# A nanobody interface with the tape measure chaperone

Target, the tape measure chaperone: MVGVKRWVIGAFCFLISGLAQSQDKDLKFANDMLVTAKVAGMCGTFKQMFAFQEATQMPGGDEFIERFLNTEISRLGMSLQEFMKLCTDSIESYNKLKRMSE

Starting nanobody, numbered sequentially along the chain rather than by an antibody scheme: QVQLVESGGGLVQPGGSLRLSCAASRSISSVHAVGWYRQAPGKERESVASHLLVNTINYADSVKGRFTISRDNAKNTVYLQMNSLKPEDTAVYYCTTFNFITLESSWGQGTQVTVSS

Structure prediction before any mutation:
């Protein structure tokens, strides 16, 4: 939760001039929503990959998912634990936003 | 859902070794990752080692070549072998697991490791 908020708040820390402040808040909110949805989608894909592999037990499937996951974690510059928290937080935030629109 | 109990911590001199154990209440073959973190007084919690489902292992730079993570699925146990210990390794060490289908993480109450002369 805190890590996701800190990443999203990074753009907010640019401290732009007052005349642009209202437009910056709208753009930051939209960007925060887009980042949340994108991250939640990525994490949901890994969840579905693991669920599919559990059901099908394809030879080599565990190795494929693991290698792909590690590649993504490395690309993001995160530890596994940081990535797991990112996924939990992003999916929770996405579900909360979805419930608000219903 | 998985209960974890760490053991094997203690007081050790610099250069010494400890082996931490983490007993799980359920099969660790049903989780997708296991790992260890540590937290020193006044510092943020940091990842030490992780072991993905098959054989991908990652270590923090500060412990590479000195620490070894392993798992024994038959005993539902995760290990951290710590060699060449330094005062900087003093911390509470936590075992963790993660299930990517349920998005559940588990960790125990920790075991203290103190490295001092």

All structures and outcomes here are computational predictions, not laboratory measurements.

## Where CDR2 and CDR3 meet the target helices

The first variant carries N58I in the binder's CDR2, where Asn58 hydrogen-bonds to the target's Asn70. Its predicted grip on the target neither tightens nor loosens, so the starting design remains the running best. Isoleucine only grazes Asn70, which suggests that the hydrogen bond is dispensable.

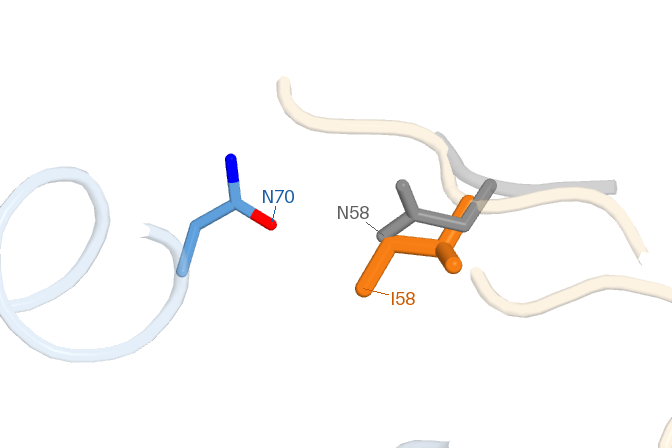
N58I beside target Asn70, with the old side chain in gray, the new one in orange and target residues in blue. Only one of the repeated predictions is pictured each time, with dashes for its possible hydrogen bonds; only those that persist from model to model count as bonds in the text.

F100L changes CDR3's Phe100, which lies against the target's Phe46, Phe50, Leu69, Phe83 and Met84. The result is a large loss of predicted affinity, and Phe100 stays. Leucine reaches only Phe50 and Met84, while neighbouring binder contacts rearrange. It is probably too small to fill this hydrophobic patch.

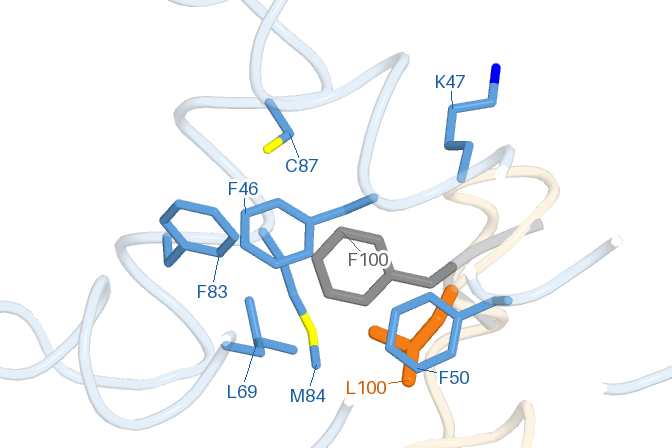
F100L among target Phe46, Phe50, Leu69, Phe83 and Met84.

In CDR2, L52R replaces a leucine resting against the target's Glu66 and Leu80. Once it is introduced, the nanobody becomes a weaker binder in the model, and the substitution is dropped. Arginine keeps Leu80 and hydrogen-bonds to Asn70 but loses Glu66. The new bond may not repay the cost of placing a charge beside a hydrophobic surface.

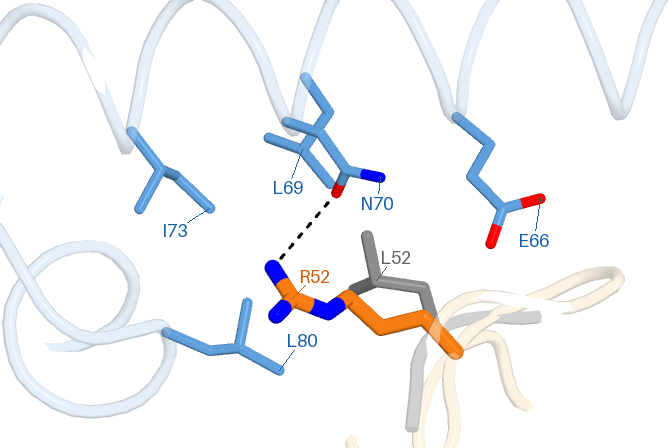
L52R with target Glu66, Asn70 and Leu80.

I101Y alters CDR3's Ile101, which touches the target's Phe50 and Ala51. The computed effect on binding is neutral, and isoleucine is retained. Tyrosine keeps Ala51 and trades Phe50 for Lys47, with which it also makes a backbone hydrogen bond. Gains and losses apparently cancel.

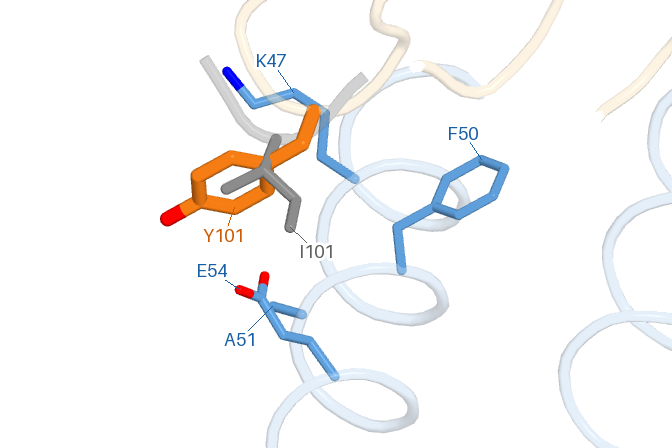
I101Y with target Lys47, Phe50 and Ala51.

S50V acts on CDR2's Ser50, a neighbour of the target's Leu80. With valine in place, the modelled binder appears to match the running best, which is unchanged. Valine meets both Leu80 and Gln81, but the extra nonpolar contact brings no evident benefit.

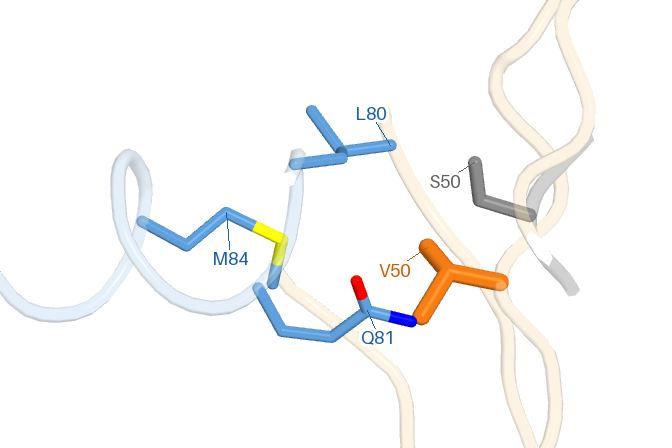
S50V beside target Leu80 and Gln81.

L103T replaces CDR3's Leu103, which leans on the target's Ile91. Relative to the running best, the predicted interaction is neither stronger nor weaker, so leucine stays. Threonine gives up Ile91 for a backbone hydrogen bond with the target's Thr88, and binder His32 gains a hydrogen bond to target Glu54. These polar contacts may offset the lost packing.

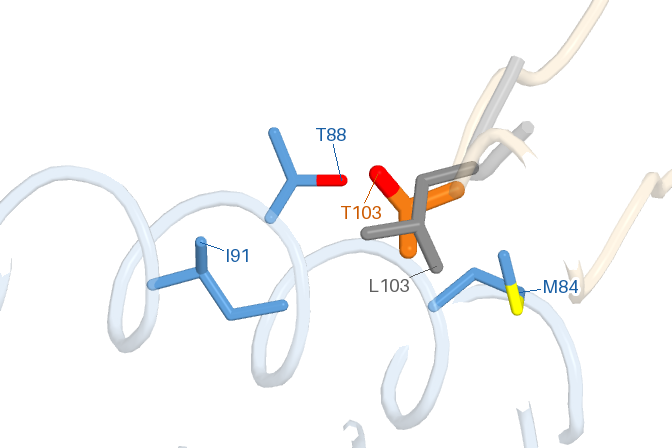
L103T with target Thr88 and Ile91.

## Around the target's hydrophobic patch

F100W returns to the binder's Phe100, seated among the target's Phe46, Phe50, Leu69, Phe83 and Met84. The predicted grip tightens, and this variant becomes the running best. Tryptophan exchanges Phe46 for Leu80 and keeps the rest. Nearby, binder Leu52 now meets target Leu69, and binder Leu53 meets target Phe50. The broader ring probably fills the patch more completely, the converse of what leucine does.

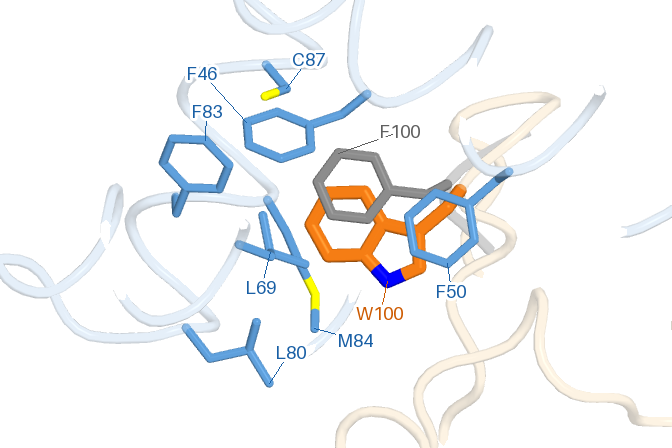
F100W among target Phe46, Phe50, Leu69, Leu80, Phe83 and Met84.

With Trp100 carried forward, the binder's Ile101 touches the target's Phe50, Ala51 and Glu54. Substituting it in I101F gives a loss of predicted affinity, so isoleucine stays. The ring lies against Lys47 and Ala51, leaving Phe50 and Glu54. New hydrogen bonds from binder Ser29 and Ser30 to Glu54 evidently do not compensate. Tyrosine makes a similar shift without penalty, but it is tested beside Phe100, so the setting may matter.

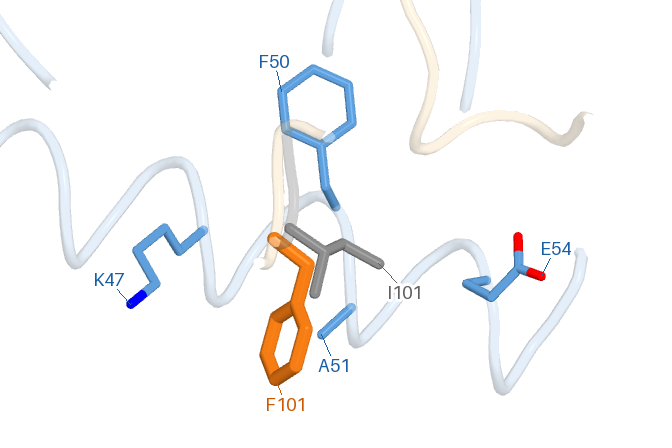
I101F with target Lys47, Phe50, Ala51 and Glu54.

L103G removes the side chain of binder Leu103, which now contacts the target's Lys47 and Ile91. Once glycine is introduced, the nanobody is predicted to be a far weaker binder, and the variant is set aside. Glycine merely brushes the target's Thr88. Unlike threonine earlier, it gains no hydrogen bond in exchange for the lost packing, and it may also make the loop more flexible.

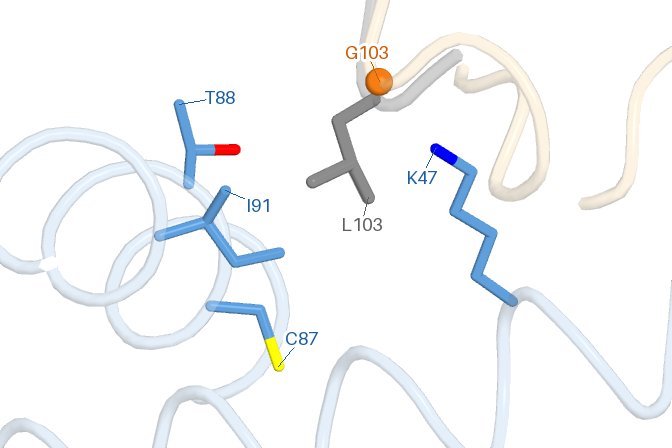
L103G with target Lys47, Thr88 and Ile91.

In CDR1, V31T changes a valine that touches the target's Phe50 and Glu54. The predicted effect on binding is neutral, and valine is kept. Threonine, similar in shape but more polar, retains only Glu54, so this position's contact with Phe50 seems to contribute little.

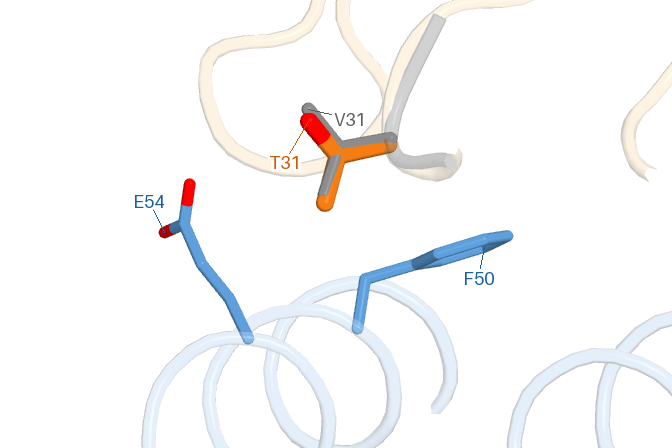
V31T beside target Phe50 and Glu54.

F98D replaces CDR3's Phe98, which rests on the target's Met84. With aspartate in place, the binder is predicted to underperform the running best, so Phe98 remains. Aspartate still touches Met84, but a short, charged side chain is probably a poor partner for methionine. CDR2 also loses some of its hold on the target's Glu66 and Leu69.

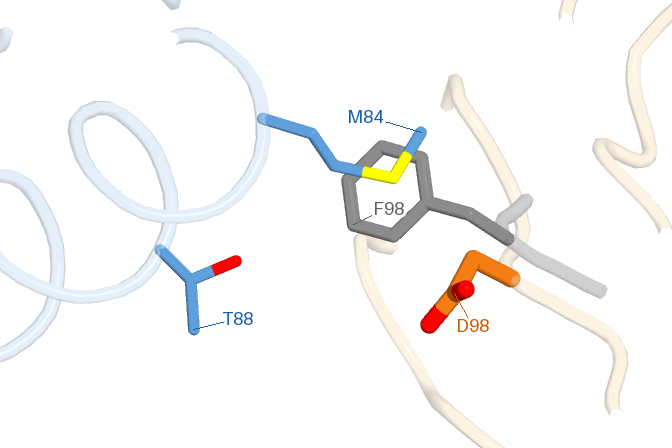
F98D with target Met84 and Thr88.

I101W again replaces the binder isoleucine that touches the target's Phe50, Ala51 and Glu54. Relative to the running best, the modelled interaction is weaker, and the substitution is not kept. Tryptophan sits against Lys47 and Ala51 and makes a backbone hydrogen bond with Lys47. All the aromatic residues tried here lose Phe50, and with Trp100 next door, compact isoleucine seems the better fit.

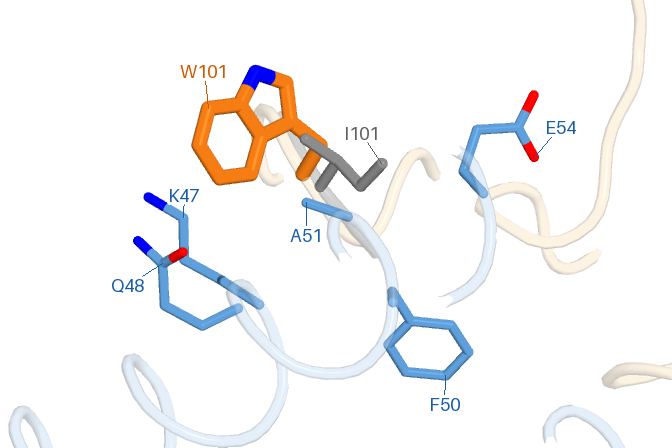
I101W with target Lys47, Phe50, Ala51 and Glu54.

W100R exchanges the binder tryptophan that spans the target's Phe50, Leu69, Leu80, Phe83 and Met84. The computed grip loosens greatly, and Trp100 stays. Arginine retains only Phe50, and CDR2's contacts with the target's Glu66 partly give way. Length alone is apparently not enough: this patch seems to need a broad, uncharged ring.

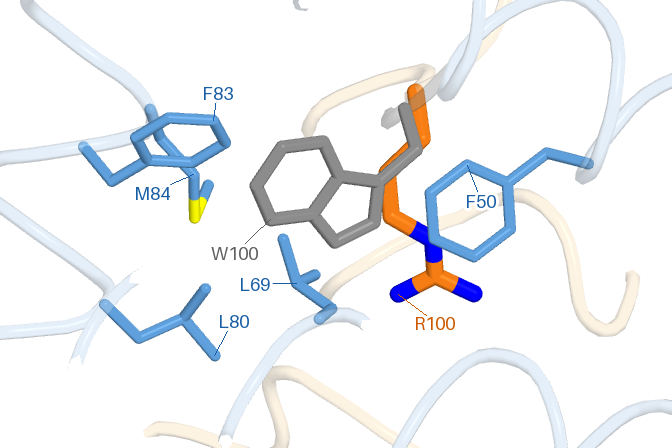
W100R among target Phe50, Leu69, Leu80, Phe83 and Met84.

## The acidic edge and the far side of the patch

V54L enlarges CDR2's Val54, which touches the target's Asp62, Glu63 and Glu66 and makes a backbone hydrogen bond with Glu66. Predicted affinity is on a par with the running best, and valine stays. Leucine preserves all these contacts, as is plausible for a conservative change at a site held partly through the backbone.

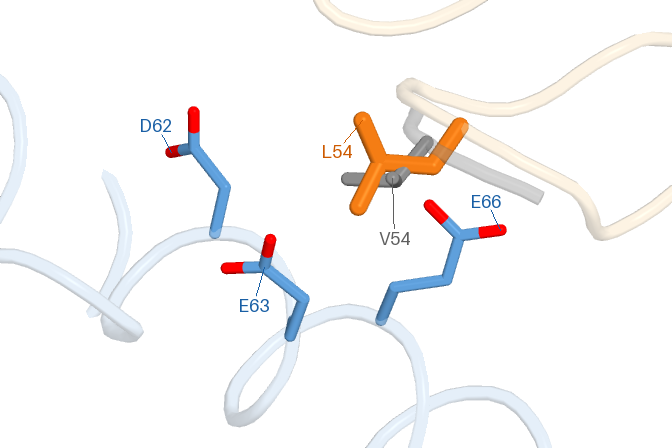
V54L with target Asp62, Glu63 and Glu66.

L53Y changes the adjacent binder residue, Leu53, which contacts the target's Phe50 and Glu66 and also has a backbone hydrogen bond with Glu66. Once tyrosine is introduced, the nanobody is predicted to bind neither more tightly nor more weakly, so the running best stands. Tyrosine keeps Phe50 and the backbone bond, and it hydrogen-bonds to both the side chain and backbone of the target's Asp62. Bonds to Asp62 may do little more than replace bonds to water.

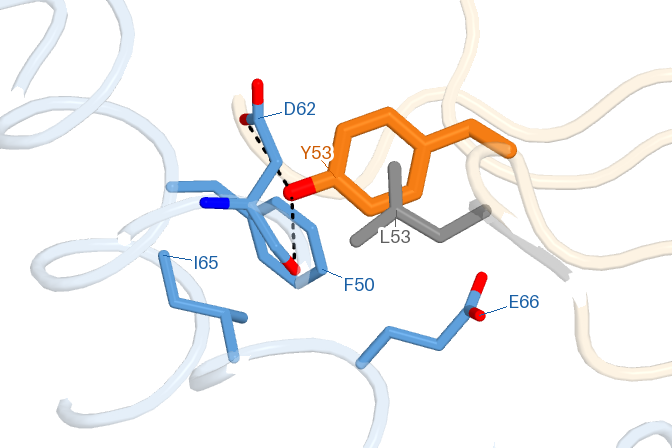
L53Y with target Phe50, Asp62 and Glu66.

S30A removes the hydroxyl through which CDR1's Ser30 hydrogen-bonds to the target's Asp62. The modelled effect on binding is neutral, and serine is retained. Alanine makes only glancing contact with the target's Phe50 and Asp62, another sign that hydrogen bonds to Asp62 are worth little.

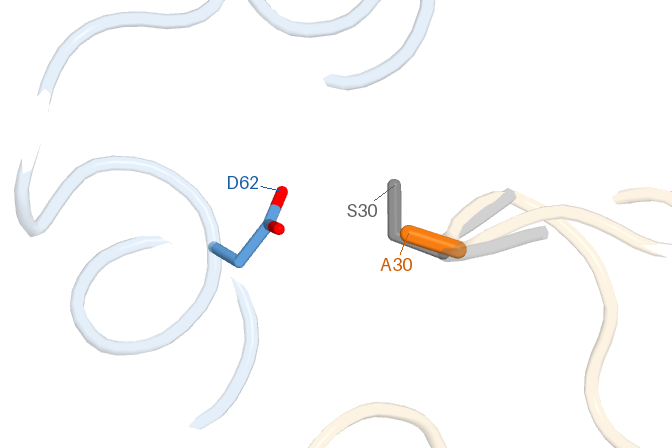
S30A beside target Asp62.

Across the patch, L103S replaces the binder leucine lying against the target's Lys47 and Ile91. With serine in place, the predicted binding falls far short of the running best, and Leu103 stays. Serine scarcely reaches Thr88 and Ile91 of the target. Like glycine, it seems to give up packing without gaining the hydrogen bond that threonine makes. Threonine is tested only alongside Phe100, however, so the comparison is imperfect.

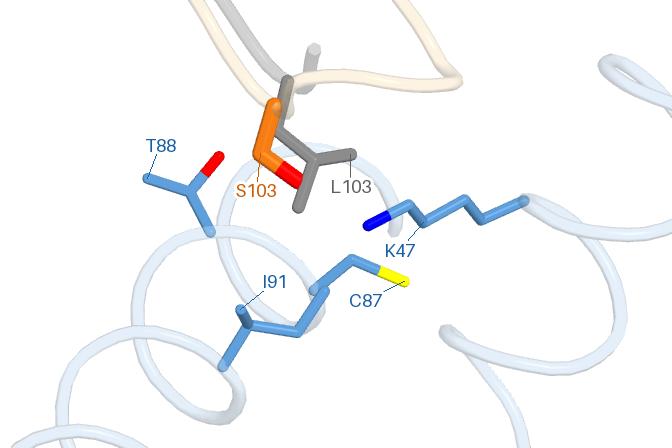
L103S with target Lys47, Thr88 and Ile91.

V31K puts a positive charge in place of binder Val31, which touches the target's Phe50 and Glu54. Relative to the running best, the computed interaction is neither stronger nor weaker, so valine remains. Lysine leaves Phe50 and forms a salt bridge with Glu54, while binder Thr56 loses hydrogen bonds to the target's Glu66 and Asn70. The salt bridge may be worth little, or these losses may cancel it.

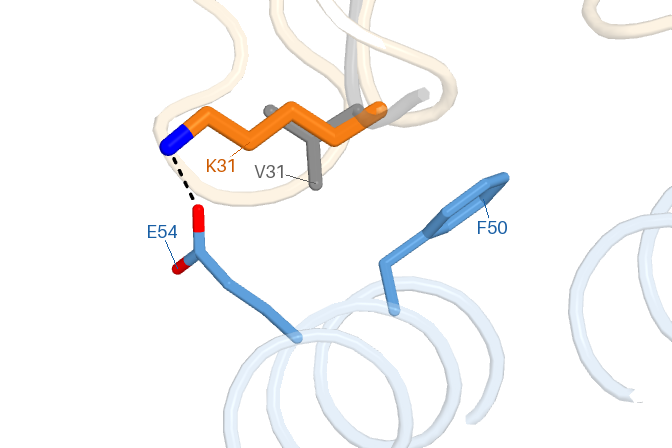
V31K beside target Phe50 and Glu54.

L53T revisits binder Leu53, with its contacts to the target's Phe50 and Glu66 and its backbone bond with Glu66. The predicted grip tightens, and the variant becomes the running best. Threonine keeps Phe50 and the backbone bond while adding a side-chain hydrogen bond to Glu66, with small contact changes elsewhere. Its methyl group and hydroxyl probably suit this boundary between nonpolar and acidic surfaces. Tyrosine's hydroxyl, on a much longer side chain, reaches Asp62 instead.

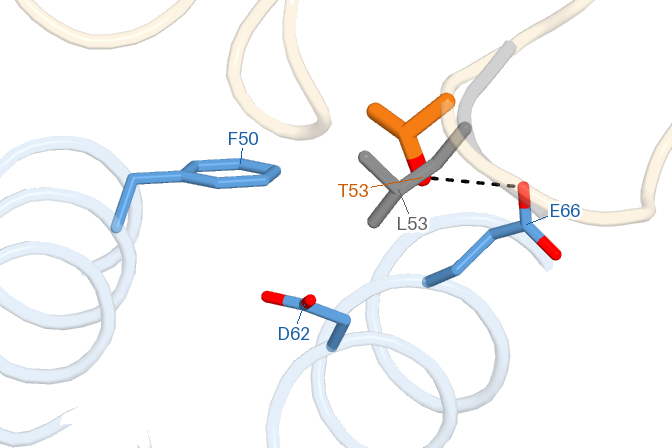
L53T with target Phe50, Asp62 and Glu66.

## What the target asks of a binder

The best design overall combines F100W and L53T. It is predicted to bind far better than the starting nanobody, and its interface is modelled with confidence.

Final sequence: QVQLVESGGGLVQPGGSLRLSCAASRSISSVHAVGWYRQAPGKERESVASHLTVNTINYADSVKGRFTISRDNAKNTVYLQMNSLKPEDTAVYYCTTFNWITLESSWGQGTQVTVSS

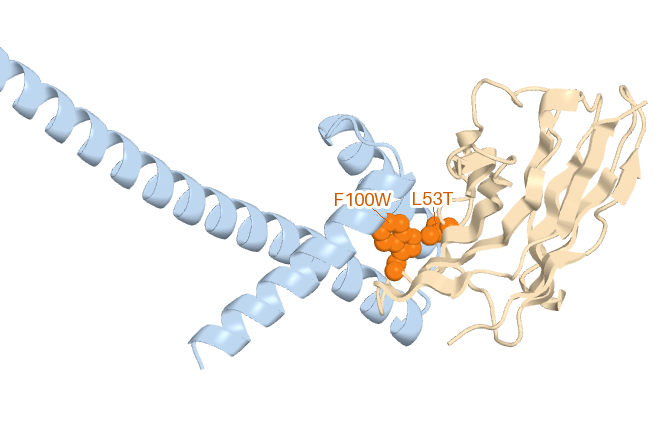
The final complex, with the target in pale blue, the binder in pale orange and the side chains changed by F100W and L53T as orange spheres.

The predictions favor a large aromatic residue at binder position 100, with tryptophan the best of those tried, covering the target's Phe50, Leu69, Leu80, Phe83 and Met84. Around it they favor hydrophobic support from the binder: Leu52 against Leu69 and Leu80, Phe98 against Met84, compact Ile101 against Phe50 and Ala51, and Leu103 against Lys47 and Ile91.

At the acidic edge, binder residues 53 to 56 hold the target's Glu66 through backbone hydrogen bonds, and the predictions favor threonine at position 53, where a short side chain can add a bond of its own. Binder positions 30, 31, 50, 54 and 58 tolerate the substitutions tried but gain nothing from them.

The changes to avoid, on these predictions, are arginine at binder position 52 or 100, aspartate at 98, leucine at 100 and, alongside Trp100, bulky rings at 101 or very small residues at 103. Extra polar contacts with the target's Glu54, Asp62 or Asn70 bring no predicted gain in themselves and are a poor exchange for hydrophobic packing.